Student: The target is a DUF3243 domain-containing protein from Bacillaceae, and what we have may be just one domain of it. DUF marks a domain of unknown function. Here is the target sequence: MSVLDNWDQWKGFLGERLNAADSKGLDGNSINEMAYRIGDYLANEVEARNPEERVLADLWKVADEQEQHTIANLMLKIVQHK
The starting binder is an 84-residue minibinder: HKDEEEIQEDIEETEELLEEAQEELDKTSAAIAANGGGDGARLARLLLRLLTLIVMYWVTKFIVEFLKVIKEEVKKKREAAASQ

A model of the two together, with the target as the first chain:
């Protein structure tokens, strides 16, 4: 069964995990600010294991700070579906 | 430690999705290579599929790291409470 054939279901699964974890303890930061920091961590501190991670790191690194916040916000929005 | 265990289970389930996405990426890459100079419409469909899978992989990886950060925050709160 292809992941693409179940994309709506997959987004729901990820959104549920994100919302459940968010309710347990973000330390005063908005979820959006944490997403920005995670993107920065993934791009700069995690060694890419595969080409897909390298694509993400490269995209993040050419973006300016405002664009990085936008990328992070889009990642959250796609699984939160509003 | 129940909250930490619940988050760890979510991490493991989300990592399983990463593995599934990686398998689909590998299959799509192989199909593109096998298509060569074939039908242009098929190539375009395969490239769109590849792009979509890359985006899905990014989102899933992002969520995995989100869960790990939250797990560490919960652990730190527990350890701070135990020190009082």
């Amino acid at each position: 069964m292809s992941v693409l054939d179940n994309w709506d279901q997959w987004k729901g699964f990820l959104g549920e995990r994100l919302n459940a974890a968010d309710s347990k303890g973000l330390d005063g930061n908005s979820i959006n600010e944490m997403a920005y920091r995670i993107g920065d961590y993934l791009a700069n501190e995690v060694e890419a294991r595969n080409p897909e991670e390298r694509v993400l790191a490269d995209l993040w690194k050419v973006a300016d700070e405002q664009e990085q916040h936008t990328i992070a916000n889009l990642m959250l929005k796609i699984v939160q579906h509003k | 430690h129940k909250d930490e265990e619940e988050i760890q289970e979510d991490i493991e389930e989300t990592e399983e999705l990463l593995e599934e996405a990686q398998e689909e990426l590998d299959k799509t890459s192989a199909a593109i290579a096998a298509n060569g100079g074939g039908d242009g419409a098929r190539l375009a469909r395969l490239l769109l599929r590849l792009l979509t899978l890359i985006v899905m992989y990014w989102v899933t990886k992002f969520i995995v790291e989100f869960l790990k950060v939250i797990k560490e925050e919960v652990k730190k709160k527990r350890e701070a409470a135990a020190s009082q």
What does the site look like?

Tutor: It is mostly helical. A greasy surface includes the target's Trp7, Trp10, Leu14, Ala35, Ile38, Met75 and Ile78. Around it sit charges: Arg17 and Lys24 are basic, Glu52 and Glu53 acidic. Two binder helices cover this. Helix 1 points Glu6, Asp10 and Glu13 at the basic residues, while helix 2 lays Met56, Val59, Phe62, Phe66 and Ile70 along the greasy part. Bear in mind that nothing here is measured: the structures are computed, and each substitution's effect is inferred from how a structure prediction model rates the interface.

Student: Take L17I on helix 1 with F62R on helix 2. Does this pair make the binder bind the target better?

Tutor: No, it is predicted to bind much worse, so the parent stays. In the parent, the binder's Leu17 touches the target's Trp10 and Phe13, and Phe62 sits among Ala35, Ile38, Leu42, Ala72 and Met75. The mutant has no reliable modelled pose, so its new contacts can't be read. A likely reason is that arginine brings a charge into a greasy pocket.

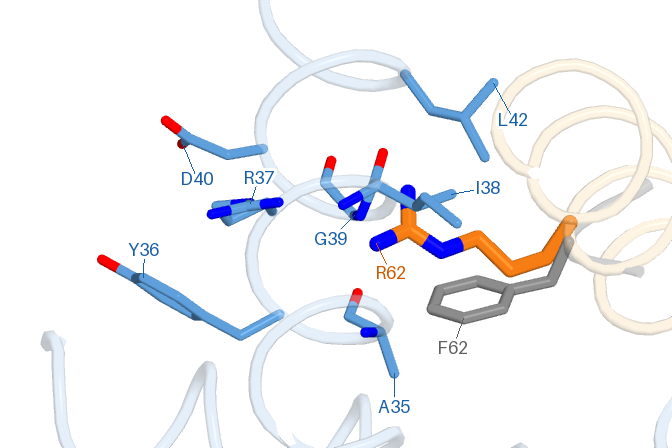
F62R laid onto the earlier design's pose, with the old side chain gray, the new one orange and target residues, including Ala35, Ile38 and Leu42, blue. In every panel, a dashed line is a polar contact in that particular model; the discussion ignores those that don't recur across predictions.

Student: Next, M56F and V59M, both on helix 2. In terms of binding, is this mutant an improvement or a regression over the parent?

Tutor: A regression, by prediction, and the parent is kept. Met56 lies against the target's Val3, Trp7 and Trp10, and Val59 against Met75 and Ile78. Both replacements are still hydrophobic, and the model doesn't settle on a pose for them, so the contacts don't explain the loss.

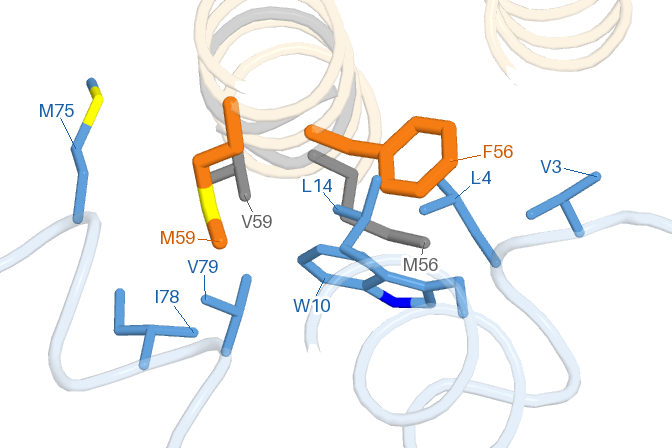
V59M and M56F, with target residues including Leu4, Trp10, Met75 and Ile78.

Student: Would one anticipate the triple mutant L25V, R49V and V59K to bind the target less well than the parent?

Tutor: Yes, the predicted binding is much weaker, and the parent is unchanged. The binder's Leu25 packs against the target's Glu52, Arg49 against Leu4, and Val59 against Met75 and Ile78. The mutant's pose is too uncertain to interpret. Lysine's charge probably suits the greasy neighbors of position 59 poorly, though the other two substitutions may also contribute.

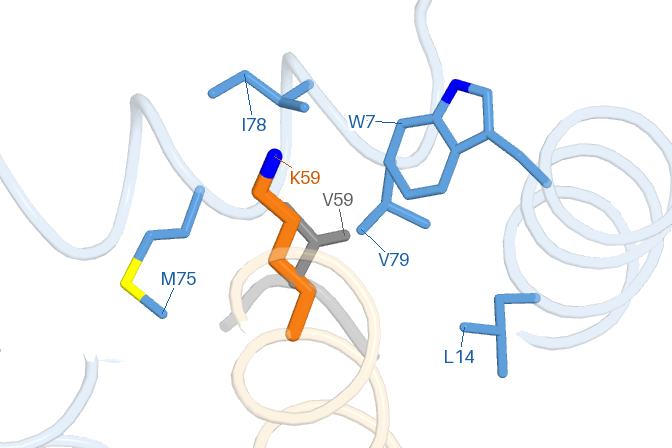
V59K, with target residues Trp7, Leu14, Met75, Ile78 and Val79.

Student: Would E6D, Q22M and I70S together bind the target less well than the parent?

Tutor: Yes, less well, according to the prediction, so none is carried forward. Glu6 forms a salt bridge with the target's Lys24, Gln22 hydrogen-bonds to Asn50, and Ile70 packs on Ala21 and Leu26. Again there is no dependable pose for the mutant. Serine is small and polar, so it probably fills that last spot poorly, but the three effects can't be separated.

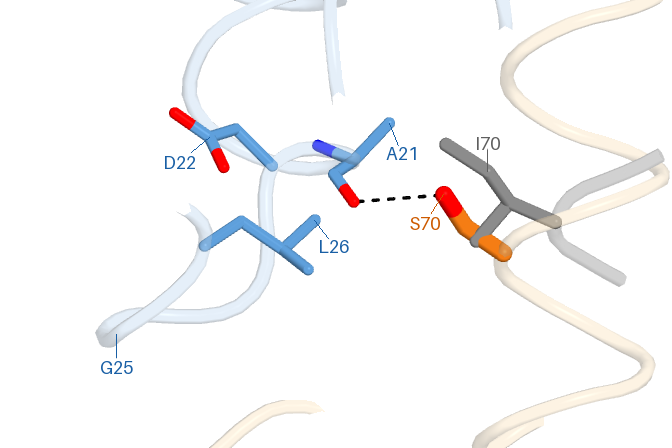
I70S, with target residues Ala21, Asp22, Gly25 and Leu26.

Student: What about M56K with I70M? Does the pair make the binder bind the target better?

Tutor: Yes, predicted binding goes up, and this mutant becomes the parent. Lys56 still lies against the target's Trp7 and Trp10, adds Leu4, and its side chain hydrogen-bonds to Leu4's backbone. Met70 keeps Ala21 and Leu26 and adds Asp22. Lysine may work at 56 because its long chain can pack while its charged end finds a polar partner. The gain belongs to the pair, as neither was tried alone.

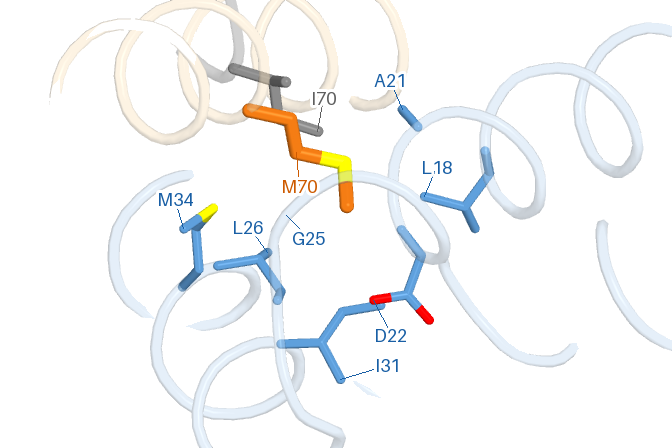
I70M, with target residues including Leu18, Ala21, Asp22, Leu26 and Met34.

Student: On that new parent, we have D3Y, Q22E and V59H. An improvement or a regression?

Tutor: A large regression, as modelled, so the parent holds. There, the binder's Asp3 packs on the target's Lys24, Gln22 makes only slight contact with Arg49, Asn50 and Glu53, and Val59 touches Trp10 and Met75. The mutant's own contacts can't be trusted. One plausible cost is histidine's polarity at position 59, where the neighbors are largely hydrophobic.

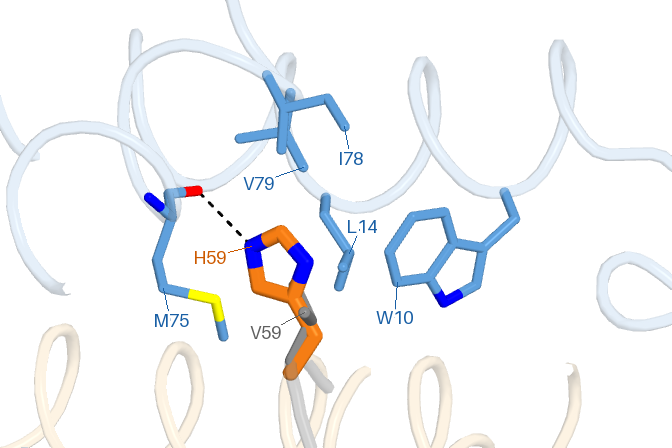
V59H, with target residues Trp10, Leu14, Met75, Ile78 and Val79.

Student: Now E13W and E20Y, both on helix 1. Would one anticipate this mutant to bind the target less well than the parent?

Tutor: Yes, the model predicts weaker binding, and both are dropped. Glu13 gives up its salt bridge with the target's Arg17, and Trp13 packs on Phe13 instead. Glu20 trades a hydrogen bond to Ser2 and packing on Leu4 for Tyr20's hydrogen bond to Asp5 and packing on Met1 and Trp10. The binder's Asp10 also loses its salt bridge with Arg17. The new aromatic contacts probably don't repay the lost charge pairing.

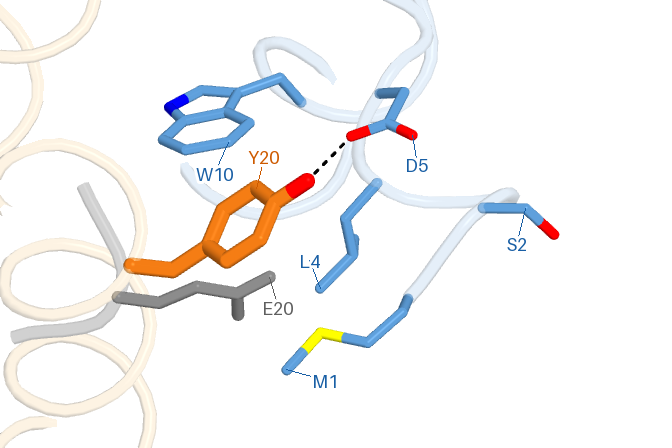
E20Y, with target residues Met1, Ser2, Leu4, Asp5 and Trp10.

Student: Would W58L with F66I bind the target less well than the parent?

Tutor: No, it is predicted to bind better, and it becomes the parent. That's surprising from the contacts: Leu58 keeps the target's Leu56 and gains Glu52 but loses Met75, while Ile66 keeps only Ala35 of the six residues Phe66 touched. Nearby, the binder's Tyr57 gains a hydrogen bond to Asn50. Perhaps the smaller side chains relieve crowding, but the contacts alone don't show it.

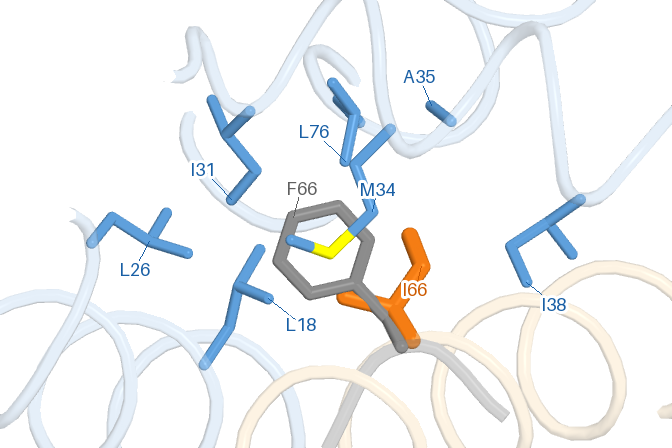
F66I, with target residues including Leu18, Ile31, Met34, Ala35 and Ile38.

Student: Then I66M and L67Y. Do they make the binder bind the target better?

Tutor: No, the mutant is predicted to bind much worse, and the parent remains. Locally it looks richer: Met66 regains the target's Leu18, Ile31, Met34, Ile38 and Leu76, and Tyr67 hydrogen-bonds to Leu14's backbone, where Leu67 made only slight contacts. Elsewhere, though, the binder's Glu6 loses its salt bridge with Lys24. That lost charge pair may be part of the cost, but the size of the drop isn't explained.

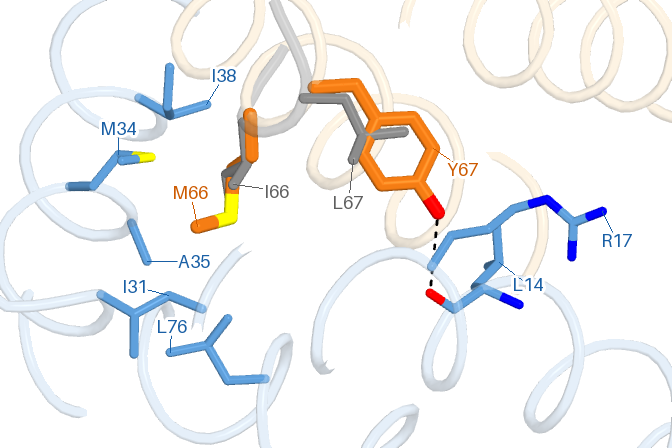
I66M and L67Y, with target residues including Leu14, Arg17, Met34, Ala35 and Ile38.

Student: In terms of binding, is L25I with K56H and E65D an improvement or a regression?

Tutor: A large regression in the predictions, so the parent stands. Ile25 still packs on the target's Glu52. His56 keeps Leu4, Trp7 and Trp10 but loses the hydrogen bond to Leu4's backbone. Asp65 keeps Ile38 and loses Leu42, probably because it is shorter than glutamate. The binder's Glu6 also loses its salt bridge with Lys24, so several losses coincide.

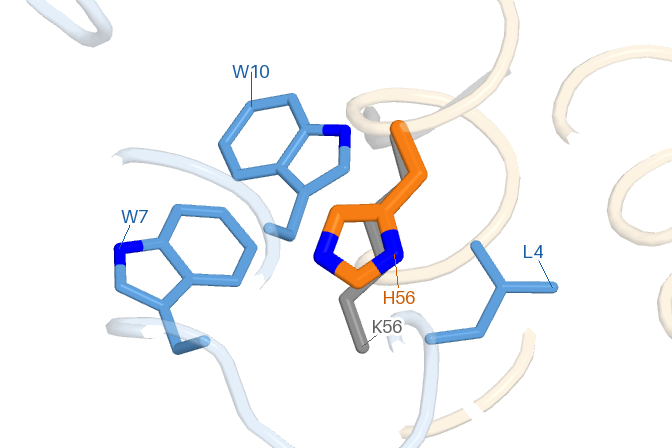
K56H, with target residues Leu4, Trp7 and Trp10.

Student: Would one anticipate Q22R, V59I and M70I to bind the target less well than the parent?

Tutor: No, the model predicts better binding, and all three carry forward. Arg22 packs on the target's Asn50 and forms a salt bridge with Glu52, where Gln22 had only a slight contact. Ile59 keeps Trp10 and Ile78 but drops Met75. Ile70, the starting residue again, keeps Ala21, Leu26 and Met34 with fewer contacts overall. The new charge pair is the likeliest help, though the trio isn't separated.

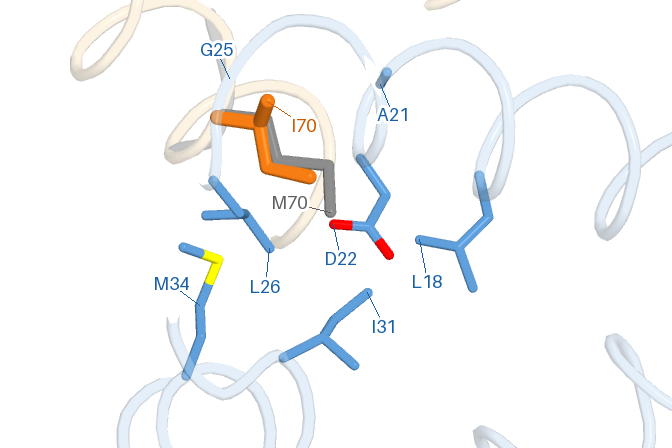
M70I, with target residues including Leu18, Ala21, Asp22, Leu26 and Met34.

Student: So what if R22Q and K56M restore two starting residues, alongside K77R? Would that bind less well than the parent?

Tutor: Yes, much less well, by prediction, and the parent is retained. Gln22 hydrogen-bonds to the target's Asn50 but loses the salt bridge with Glu52. Met56 still packs on Trp7 and Trp10 but gives up Leu4 and the hydrogen bond to its backbone. Arg77 touches Asp27 without the salt bridge Lys77 had, and loses a hydrogen bond to Gly25's backbone. Losing so many polar links probably hurts, but no single substitution can be blamed.

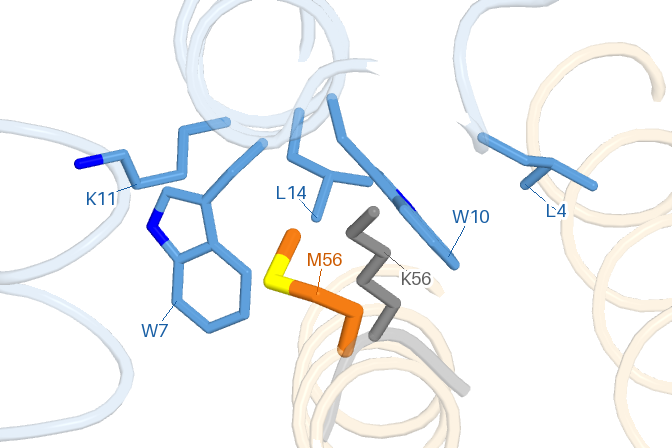
K56M, with target residues Leu4, Trp7, Trp10, Lys11 and Leu14.

Student: How about E6Y, I7L and I59A? Does that mutant bind the target better?

Tutor: No, it's predicted to bind worse, and the parent is unchanged. Tyr6 hardly meets the target's Lys24, where Glu6 had a salt bridge. Leu7 keeps Ala21 but loses Lys24, and Ala59 keeps Trp10 but loses Ile78. Tyrosine can't replace glutamate's negative charge, and alanine is probably too small to fill its spot.

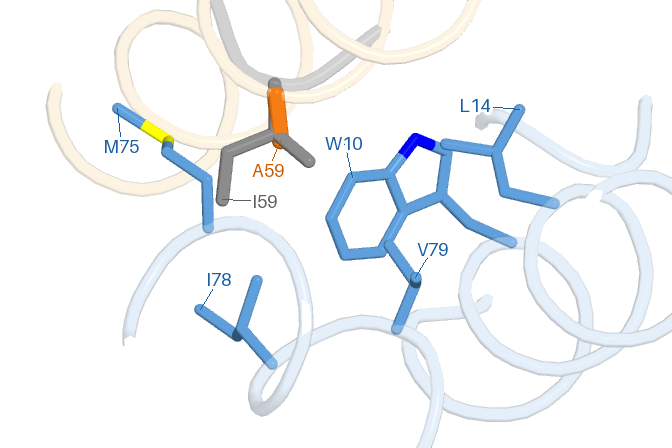
I59A, with target residues Trp10, Leu14, Met75, Ile78 and Val79.

Student: Is D10N with A21V, on helix 1, an improvement or a regression over the parent?

Tutor: A large regression, as computed, so neither is kept. Asn10 still packs on the target's Arg17, but the salt bridge is gone. Val21 touches Leu4 just as Ala21 did. The likely reason is asparagine's missing charge, though valine's extra bulk can't be ruled out.

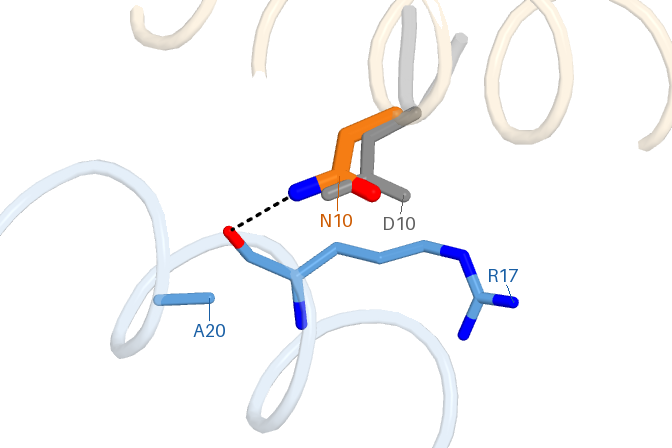
D10N, with target residues Arg17 and Ala20.

Student: And E13Q with L58K? Would one anticipate this mutant to bind the target less well than the parent?

Tutor: Yes, its predicted binding is weaker, and the parent stays. Gln13 swaps the salt bridge with the target's Arg17 for a hydrogen bond. Lys58's side chain hydrogen-bonds to Glu53's backbone, but contact with Glu52 and Leu56 is lost. The binder's Arg22 shifts its salt bridge from Glu52 to Glu53. Losing the charge pair at 13 and the greasy contact at 58 may both matter.

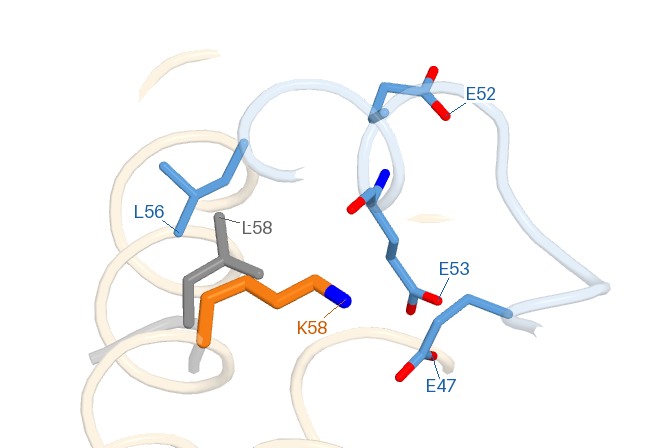
L58K, with target residues Glu47, Glu52, Glu53 and Leu56.

Student: Would R22P with L25N bind the target less well than the parent?

Tutor: Yes, much less well, the model predicts, and the parent is kept. Pro22 has only a faint contact with the target's Glu52, losing the salt bridge and Asn50. Asn25 hydrogen-bonds to Glu52 where Leu25 packed. Proline also tends to disrupt helices, which is a likely problem in helix 1.

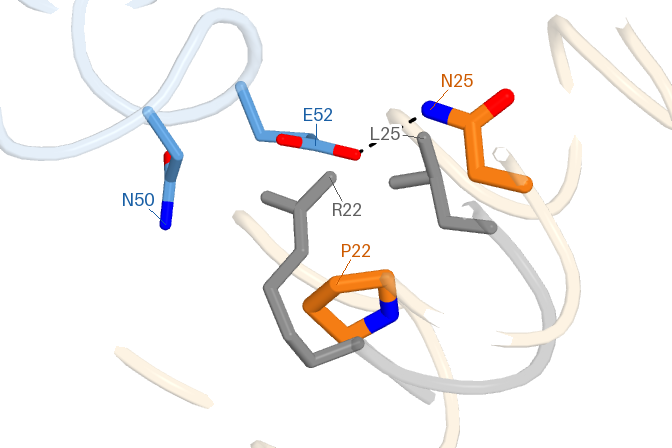
R22P and L25N, with target residues Asn50 and Glu52.

Student: Which design comes out best, then?

Tutor: The parent created by Q22R, V59I and M70I, predicted to be far better than the start. It differs from the start by Q22R, M56K, W58L, V59I and F66I, with Ile70 back where it began. Its sequence is: HKDEEEIQEDIEETEELLEEAREELDKTSAAIAANGGGDGARLARLLLRLLTLIVKYLITKFIVEILKVIKEEVKKKREAAASQ

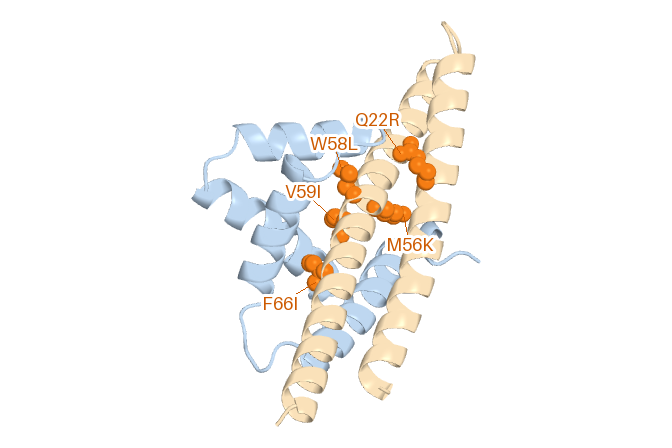
The whole final complex, with the target pale blue, the binder pale orange and side chains that differ from the start shown as orange spheres.

Student: So what does this target want from a binder?

Tutor: The predictions favor three things. First, helix 2 needs hydrophobic side chains of fitting size against the target's greasy surface: Leu58, Ile59, Phe62, Ile66 and Ile70. Methionine at 70 also appears in an improved mutant, but at 59 and 66 it appears only in mutants predicted to be weaker. Avoid charged or polar residues here; arginine at 62, lysine or histidine at 59, lysine at 58 and serine at 70 all sit in mutants with worse predictions.

Second, helix 1 needs acids facing the target's basic residues: Glu6 for Lys24, Asp10 and Glu13 for Arg17. Every mutant that replaces one of them is predicted to be weaker, even when the replacement packs or hydrogen-bonds.

Third, basic side chains suit certain edges: Arg22 by Glu52, Lys77 by Asp27, and Lys56, whose long chain rests on Trp7 and Trp10 while reaching Leu4's backbone. Avoid proline at 22.

Hold all this with some doubt. Substitutions always came in groups, so no position is proven alone, and more contacts didn't always mean better predicted binding.